# Fitting a minibinder to the toxin YkfI

A phenylalanine sits in a loop near the C-terminal end of YkfI, a toxin from Enterobacterales. Its ring, the isoleucine beside it and a nearby helix form a largely oily surface, where a 70-residue minibinder is modelled to sit.

Target sequence: MMQTQQFWQATASALLARHFGLTLNDTDLCDEACVDALQKAGIKPFEAINDLVDKYHLTHLDGAAYRPRSPYLTAADELIAGLEAGATLGFIGHP

Starting binder: PSPATLEFFDHIAIELAKVSLREQRRLLRVIAGAFTPEEMRTFLKIFAVRRAIHRAEVLAAGGKPNDDDN

Computed backbone of the complex, before any changes:
Amino acid sequence: MMQTQQFWQATASALLARHFGLTLNDTDLCDEACVDALQKAGIKPFEAINDLVDKYHLTHLDGAAYRPRSPYLTAADELIAGLEAGATLGFIGHP
Amino acid sequence: PSPATLEFFDHIAIELAKVSLREQRRLLRVIAGAFTPEEMRTFLKIFAVRRAIHRAEVLAAGGKPNDDDN
């Protein structure tokens, strides 16, 4: 289960950086006890971050060629972030 | 592949099976860009199994399959 929490945090980190320019340390999601509680509650990284969007009124980075239509992340956003997390953790390799 | 890589593929396959067919096609193109050909072959075998499991779970929960999908 340590690897599952590591993956959860890596995914959350990718979502924060990609969409908001934040790090885990900018949020409570750097705290392993906090993450453990969220995982036990069945809360996914994108759902936890959407709560932060509401709490702090986060807006997506203004520098991409296009911007998402919603301030909220989707399950698809999380799946893409999960691919980045998997590469970061070494689960998938380069050619 | 390592046990960690297989667990990762299984996780992605489970989540991919839950999204619409349109999103599956889009996301499979993204996945193909991130995986080596060998990783993709292994992943697709896992995904086929998880898609079947998800369909069975939906039917067991009273879901309504689209029987006219050609």
């Amino acid at each position: 289960m340590m690897q599952t929490q590591q993956f959860w945090q890596a995914t959350a980190s990718a979502l924060l950086a990609r969409h908001f320019g934040l790090t885990l340390n900018d949020t409570d999601l750097c705290d392993e006890a906090c993450v453990d509680a969220l995982q036990k509650a069945g809360i996914k990284p994108f759902e936890a971050i959407n709560d932060l969007v509401d709490k702090y009124h986060l807006t997506h980075l203004d520098g991409a060629a296009y911007r998402p239509r919603s301030p909220y992340l989707t399950a698809a956003d999380e799946l893409i972030a999960g691919l980045e997390a998997g590469a970061t953790l070494g689960f998938i390799g380069h050619p | 592949p390592s046990p960690a890589t297989l667990e990762f593929f299984d996780h992605i396959a489970i989540e991919l099976a839950k999204v619409s067919l349109r999103e599956q096609r889009r996301l499979l193109r993204v996945i193909a860009g991130a995986f080596t050909p060998e990783e993709m072959r292994t992943f697709l075998k896992i995904f086929a199994v998880r898609r079947a499991i998800h369909r069975a779970e939906v039917l067991a929960a009273g879901g309504k399959p689209n029987d006219d999908d050609n």

All structures here are computed, and every effect on binding is a call based on how a structure prediction model rates the interface, with nothing measured. Each trial changes the binder and is compared with the running best, initially the starting design.

## Trial 1: positions 8 and 36

The changes are p.Phe8Tyr and p.Thr36Ile. Phe8, in the binder's first helix, nestles among target Phe7, Gly82, Leu83, Gly86, Phe91 and Ile92. Thr36, in a loop, grazes the target's tail.

Following these changes, the binder is predicted to bind much more weakly, and both are dropped. Tyr8 hydrogen-bonds to the backbone of target Gly82 but loses Leu83, while Ile36 stays peripheral. The added hydroxyl may displace the ring in a snug, oily pocket.

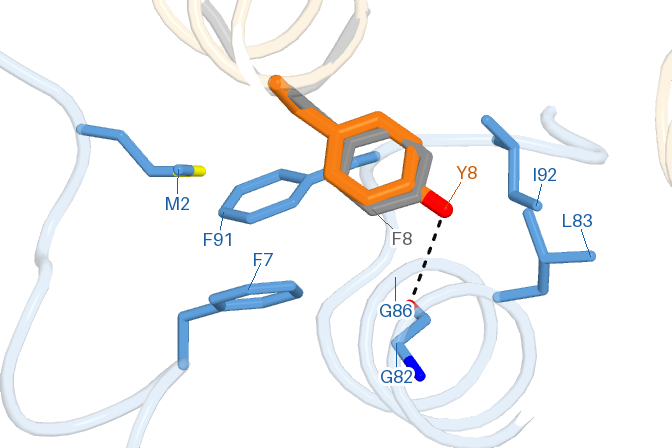
Close-up of p.Phe8Tyr with target Phe7, Gly82, Leu83 and Phe91, showing the old side chain in gray, the new one in orange and target residues in blue. Only one of the repeated predictions is pictured each time, with dashes for its possible hydrogen bonds; some don't hold up in repeat predictions, and the text doesn't count them.

## Trial 2: positions 7 and 9

Both p.Glu7Arg and p.Phe9Trp fall in the first helix. Glu7 has no lasting partner, while Phe9 rests against target Ile92.

Predicted binding strength seems far lower than for the running best, which stays. Arg7 finds no partner either. Trp9 trades the Ile92 contact for a hydrogen bond to the backbone of target Phe91, and binder Thr5 loses its own bond there. The larger ring may be disturbing its neighbours.

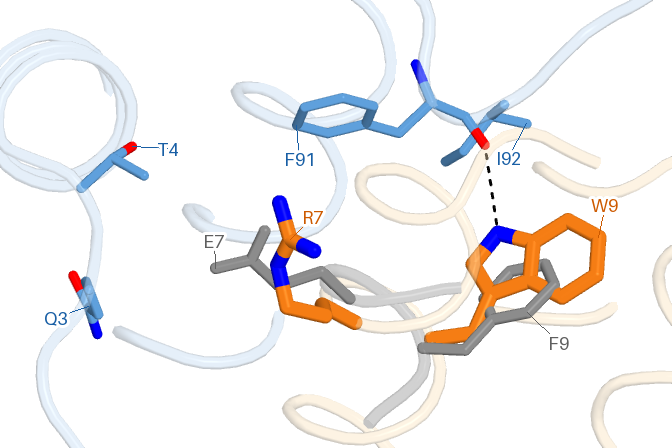
Close-up of p.Glu7Arg and p.Phe9Trp with target Gln3, Thr4, Phe91 and Ile92.

## Trial 3: positions 4 and 8

Here p.Ala4Leu and p.Phe8Trp enlarge two residues a helical turn apart, both touching target Phe91.

The variant probably binds much worse, by the model's estimate, and is set aside. It cannot be placed reliably on the target, so there are no contacts to interpret. Crowding is plausible, but either change could be responsible.

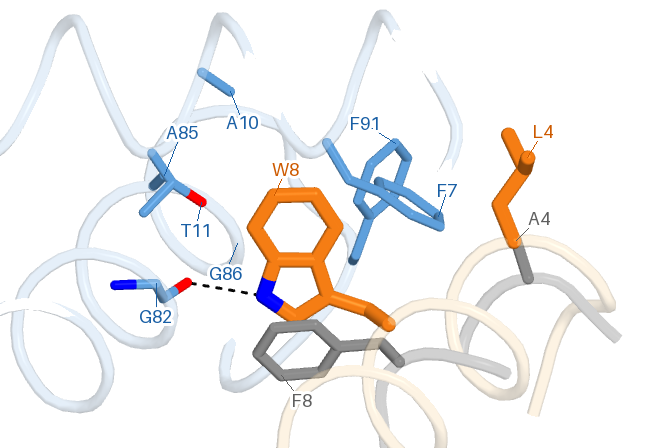
Close-up of p.Phe8Trp and p.Ala4Leu with target Phe7, Gly82, Gly86 and Phe91.

## Trial 4: positions 5 and 30

This trial pairs p.Thr5Trp with p.Val30Leu. Thr5 lies against target Phe91 and hydrogen-bonds to its backbone. Val30, in the binder's second helix, brushes target Ile80 and Leu83.

The computed outcome is a strongly destabilized complex, so neither change stays. The binder's position is again uncertain. Tryptophan may be too bulky to stand in for a small polar residue fitted against the target's loop.

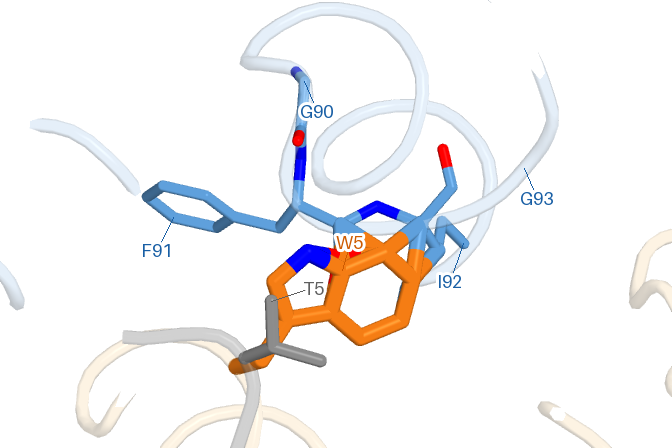
Close-up of p.Thr5Trp with target Gly90, Phe91, Ile92 and Gly93.

## Trial 5: positions 7 and 16

The change p.Glu7Gln neutralizes the unpartnered glutamate, and p.Leu16Gly removes a first-helix side chain that leans on target Leu79.

Predicted affinity turns out about unchanged, and the running best is retained. Gln7 hydrogen-bonds to the backbone of target Met1. Gly16 scarcely reaches Leu79, but binder Val19 now meets it, and binder Leu27 shifts from target Ala76 and Ile80 to Leu83. This rearrangement may make up for the missing leucine.

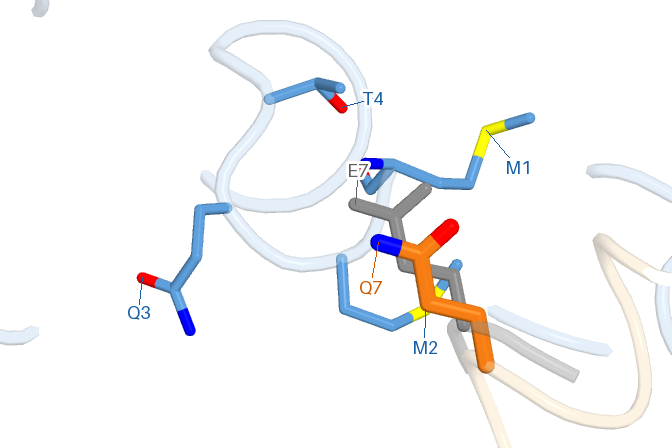
Close-up of p.Glu7Gln with target Met1, Met2, Gln3 and Thr4.

## Trial 6: positions 7 and 30

With p.Glu7Ser and p.Val30Trp, the unpartnered glutamate shrinks and the valine skimming target Ile80 and Leu83 grows.

The binder is now expected to bind more weakly, and the pair is discarded. Ser7 hydrogen-bonds to the backbone of target Met1 and Trp30 settles against Ile80, but binder Leu16 loses target Leu79. The large ring perhaps gains its contact at the expense of the surrounding fit.

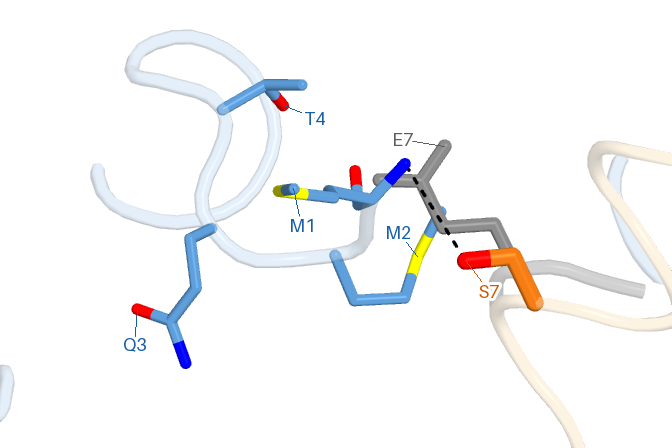
Close-up of p.Glu7Ser with target Met1, Met2, Gln3 and Thr4.

## Trial 7: positions 31 and 34

The second helix receives p.Ile31Leu and p.Ala34Ile. Ile31 presses against target Leu83, and Ala34 only just reaches target Ile92 and Gly93.

Modelled binding seems weaker than for the running best, so neither is kept. Leu31 holds on to Leu83, while Ile34 merely grazes Leu83 and Ile92. Glu39, in the binder's third helix, loses its packing with Ile92. Isoleucine's branched shape may add bulk at 34 without useful reach.

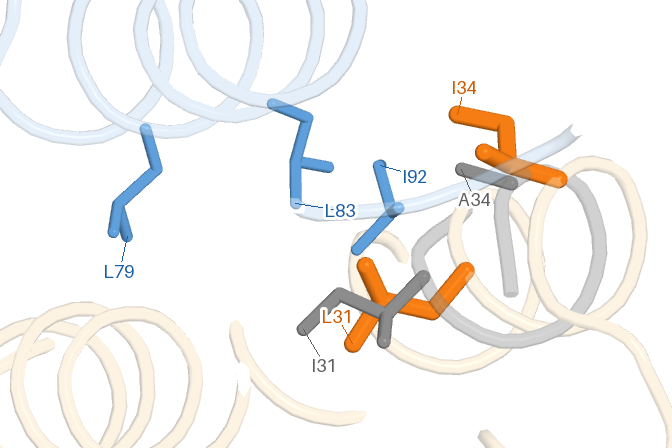
Close-up of p.Ile31Leu and p.Ala34Ile with target Leu79, Leu83 and Ile92.

## Trial 8: positions 8 and 35

The changes p.Phe8Tyr and p.Phe35Tyr each add a hydroxyl. Phe8 fills the pocket between target Phe7 and Phe91, while Phe35, in a binder loop, lies across target Leu83 and Ile92.

The prediction is that this variant probably binds far worse, and it goes no further. Tyr35 keeps both partners. Tyr8 again bonds to the backbone of target Gly82 and loses Leu83, and this echo of trial 1 makes it the likelier cause.

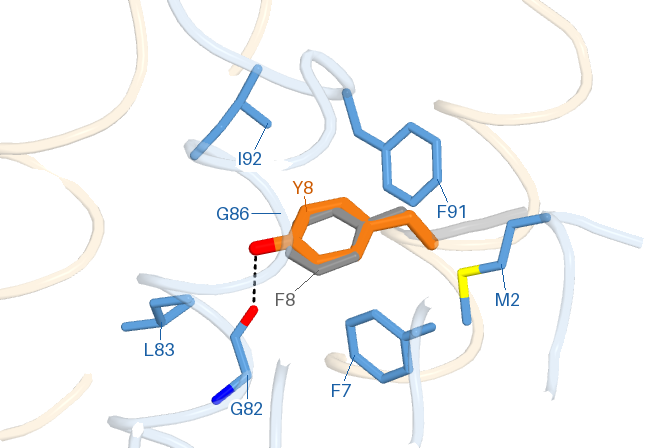
Close-up of p.Phe8Tyr with target Phe7, Gly82, Leu83, Phe91 and Ile92.

## Trial 9: positions 8 and 36

Next, p.Phe8Glu and p.Thr36Glu put acids in place of the pocket ring and the threonine skirting target Gly93, His94 and Pro95.

Together they are predicted to destabilize the complex severely, and both are dropped. No dependable arrangement emerges. Burying a carboxylate among nonpolar side chains means shedding its water for little return, a likely problem at position 8.

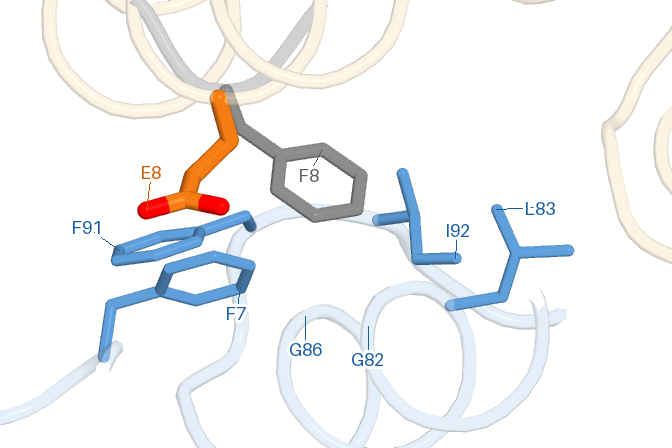
Close-up of p.Phe8Glu, laid onto the earlier design's pose, with target Phe7, Leu83, Phe91 and Ile92.

## Trial 10: positions 12 and 18

This trial combines p.Ile12Ala and p.Lys18Val in the first helix. Ile12 sits against target Leu79 and Leu83, and Lys18 is close to the like charge of target Lys44.

Computed affinity turns out much lower, leaving the running best in place. Val18 removes the charge pairing but contacts nothing steadily. Ala12 hardly reaches Leu79, binder Phe8 loses target Gly86 and Phe91, and binder His11 loses target Phe7. Ile12 may therefore help seat the whole helix.

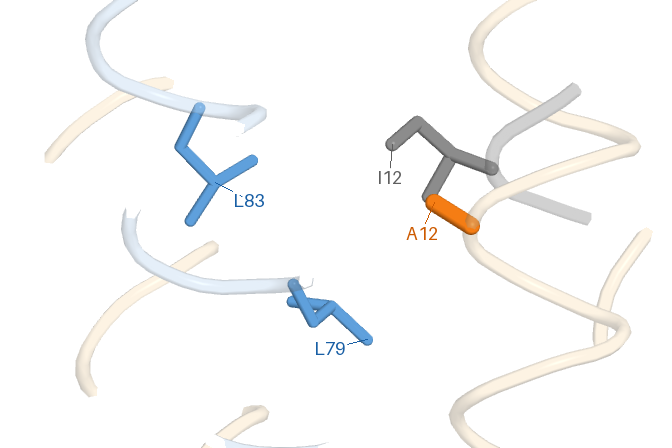
Close-up of p.Ile12Ala with target Leu79 and Leu83.

## Trial 11: positions 8 and 15

The changes are p.Phe8Asp and p.Glu15Ile. Phe8 occupies the oily pocket, and Glu15, two turns along, forms a salt bridge with target Lys44.

Following this pair, modelled binding is far weaker, and neither is adopted. The model cannot settle on a placement. A charge in the pocket and a lost salt bridge could both hurt, and their effects cannot be separated here.

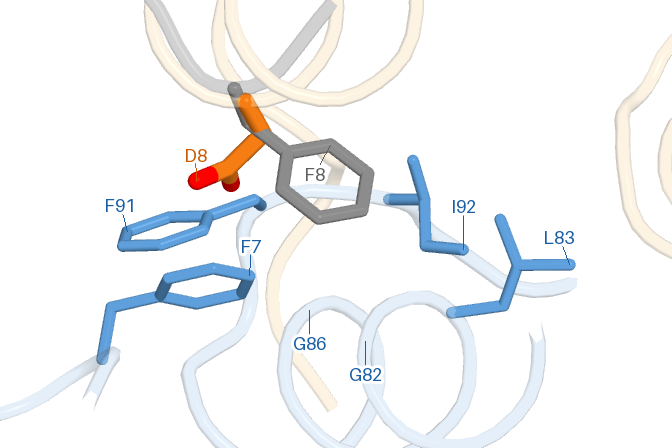
Close-up of p.Phe8Asp, laid onto the earlier design's pose, with target Phe7, Leu83, Phe91 and Ile92.

## Trial 12: positions 5 and 7

With p.Thr5Phe and p.Glu7Ile, hydrophobic residues replace the threonine bonded to target Phe91 and the unpartnered glutamate.

Predicted binding strength seems far below that of the running best, which stands. As in trial 4, an aromatic residue at 5 comes with an unreliable placement. That suggests the site needs threonine's small size or its hydroxyl, though neither trial tests the position alone.

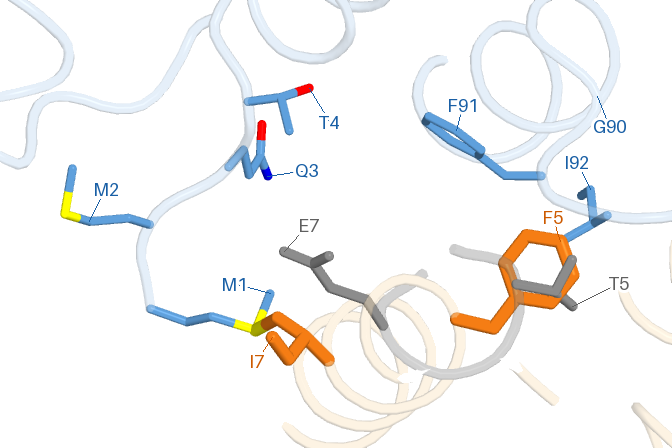
Close-up of p.Thr5Phe and p.Glu7Ile with target Met1, Met2, Phe91 and Ile92.

## Trial 13: positions 19 and 34

This trial brings p.Val19Leu and p.Ala34Tyr. Val19, in the loop after the first helix, has no steady partner, and Ala34 lightly touches target Ile92 and Gly93.

The variant probably binds better, according to the prediction, and becomes the running best. Leu19 reaches target Ala76, while Tyr34 spreads over target Leu83, Glu84 and Ile92. Both longer side chains appear to cover surface their predecessors left open, and either could supply the gain.

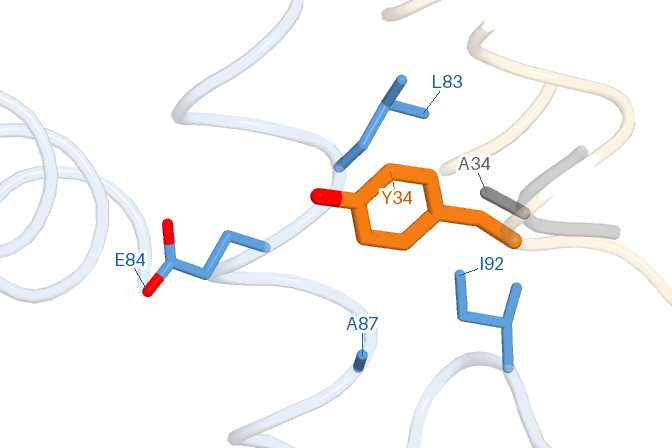
Close-up of p.Ala34Tyr with target Leu83, Glu84, Ala87 and Ile92.

## Trial 14: positions 27 and 34

The second helix now takes p.Leu27Trp and p.Tyr34Met. Leu27 touches target Ala76, Leu79 and Ile80, and Tyr34 covers target Leu83, Glu84 and Ile92.

The modelled outcome is a greatly destabilized complex, so the trial 13 design stays. Trp27 adds Leu83, but Met34 gives up Glu84, and binder Leu16 and Leu19 lose their partners on the target helix. Tryptophan may wedge those leucines away, and methionine lacks the ring's broad face.

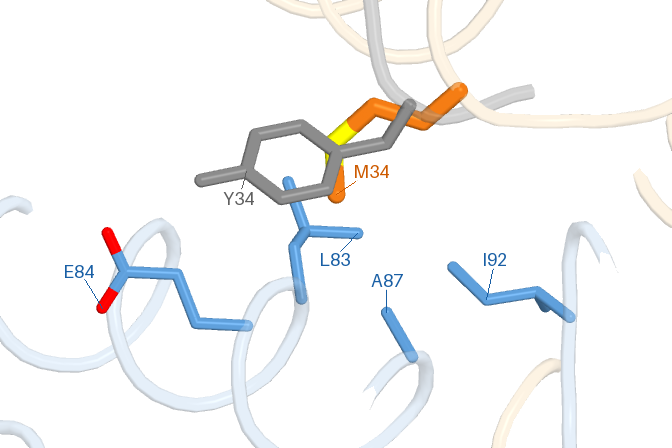
Close-up of p.Tyr34Met with target Leu83, Glu84, Ala87 and Ile92.

## Trial 15: positions 4 and 8

The changes are p.Ala4Val and p.Phe8Thr. Ala4 touches target Phe91, and Phe8 fills its pocket, which in the running best also includes target Met2.

Predicted affinity turns out far lower, and both are dropped. Val4 adds target Gln3, but Thr8 only skims target Phe7, Phe91 and Ile92, and binder Ile12 loses target Leu83. Threonine probably leaves too much of the pocket empty for gains elsewhere to compensate.

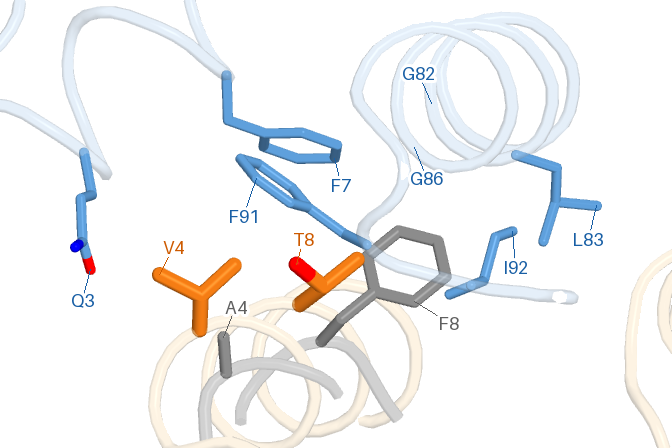
Close-up of p.Phe8Thr and p.Ala4Val with target Gln3, Phe7, Leu83, Phe91 and Ile92.

## Trial 16: positions 7 and 35

Here p.Glu7Arg joins p.Phe35Tyr. In the running best, Glu7 lies against target Met1 and Met2 and hydrogen-bonds to their backbone. Phe35 rests on target Leu83 and Ile92.

With these changes, the binder is predicted to bind more strongly, and it becomes the running best. Arg7 only brushes Met2, and Tyr35 keeps the old ring's partners. Binder Thr36 gains target Gly93, while Tyr34 lets go of Ile92.

The contacts do not explain the improvement. It does, however, point to Trp9 and Tyr8 as the likelier liabilities in trials 2 and 8, where they accompanied these same changes.

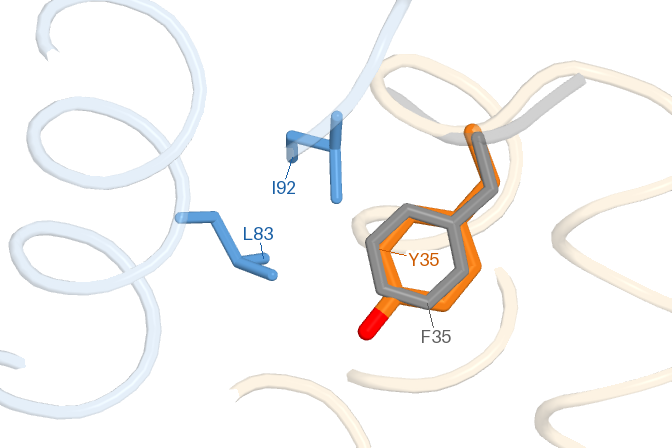
Close-up of p.Phe35Tyr with target Leu83 and Ile92.

## Trial 17: positions 7 and 45

The change p.Arg7Ala trims the side chain brushing target Met2, while p.Lys45Arg alters a third-helix residue with no regular target contact.

Computed binding strength seems level with the running best, which is retained. Neither new residue engages the target, and binder His11 loses Met2. Arginine itself thus appears unnecessary at 7, so the previous gain may reflect Tyr35, the removal of glutamate, or both.

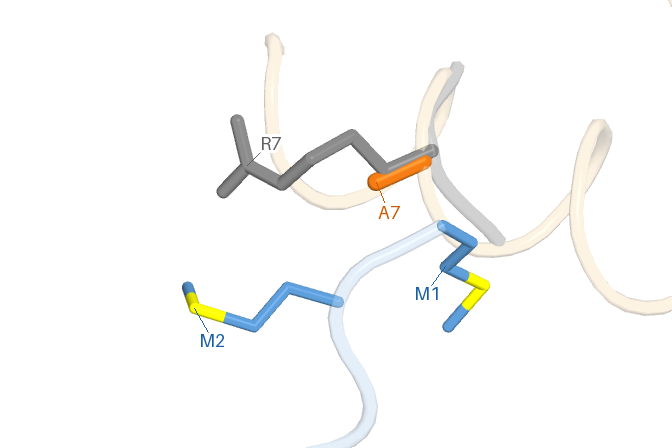
Close-up of p.Arg7Ala with target Met1 and Met2.

## Trial 18: positions 31 and 34

This trial makes p.Ile31Pro and p.Tyr34Phe in the second helix. Both original residues touch target Leu83, and Tyr34 also meets target Glu84.

The variant probably binds much worse in the model, and is not carried forward. Both new residues keep those partners, so lost contacts are not the explanation. Proline cannot donate a backbone hydrogen bond and may strain the helix, although the missing tyrosine hydroxyl could matter too.

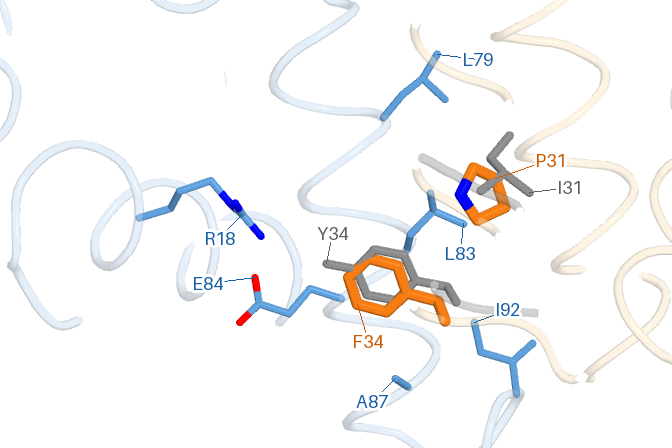
Close-up of p.Tyr34Phe and p.Ile31Pro with target Leu79, Leu83, Glu84 and Ile92.

## What this target wants

The overall best is the trial 16 design, carrying p.Glu7Arg, p.Val19Leu, p.Ala34Tyr and p.Phe35Tyr. It is predicted to bind far better than the starting design, with a confidently modelled interface.

Final binder: PSPATLRFFDHIAIELAKLSLREQRRLLRVIAGYYTPEEMRTFLKIFAVRRAIHRAEVLAAGGKPNDDDN

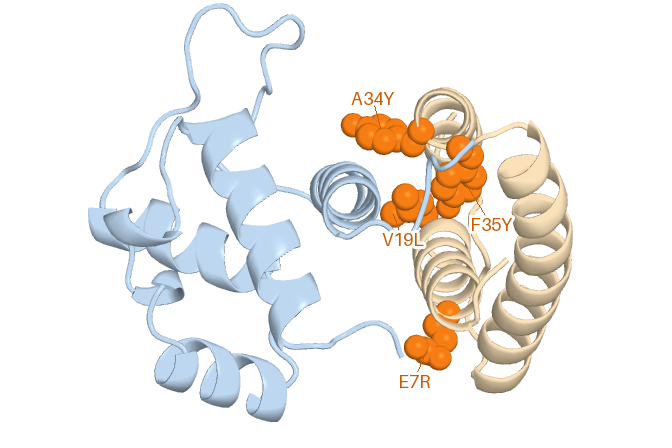
The whole final complex, with the target in pale blue, the binder in pale orange and side chains that differ from the start as orange spheres.

The predictions favor a closely fitted hydrophobic centre, with binder Phe8 in the pocket bounded by target Phe7, Gly82, Leu83, Gly86, Phe91 and Ile92. Every variant replacing it fares far worse, although each also carries another change. Nearby, they favor small Ala4 and Thr5 against target Phe91, Phe9 against Ile92, and aliphatic Ile12, Leu27 and Ile31 along the target helix bearing Leu79 and Leu83.

The room for improvement appears to lie around that centre, with binder Leu19 reaching target Ala76, Tyr34 covering Leu83 and Glu84, and Tyr35 lying over Leu83 and Ile92. The best design also keeps Glu15's salt bridge to target Lys44 and Glu39's hydrogen bond to the backbone of target Gly93. Binder positions 7 and 16 look more forgiving.

The predictions argue against charge, a hydroxyl or a different size at binder position 8, aromatics at 5, tryptophan at 9, 27 or 30, shrinking Ile12, and proline in the second helix. They favor extending coverage at the edges while leaving the central packing intact.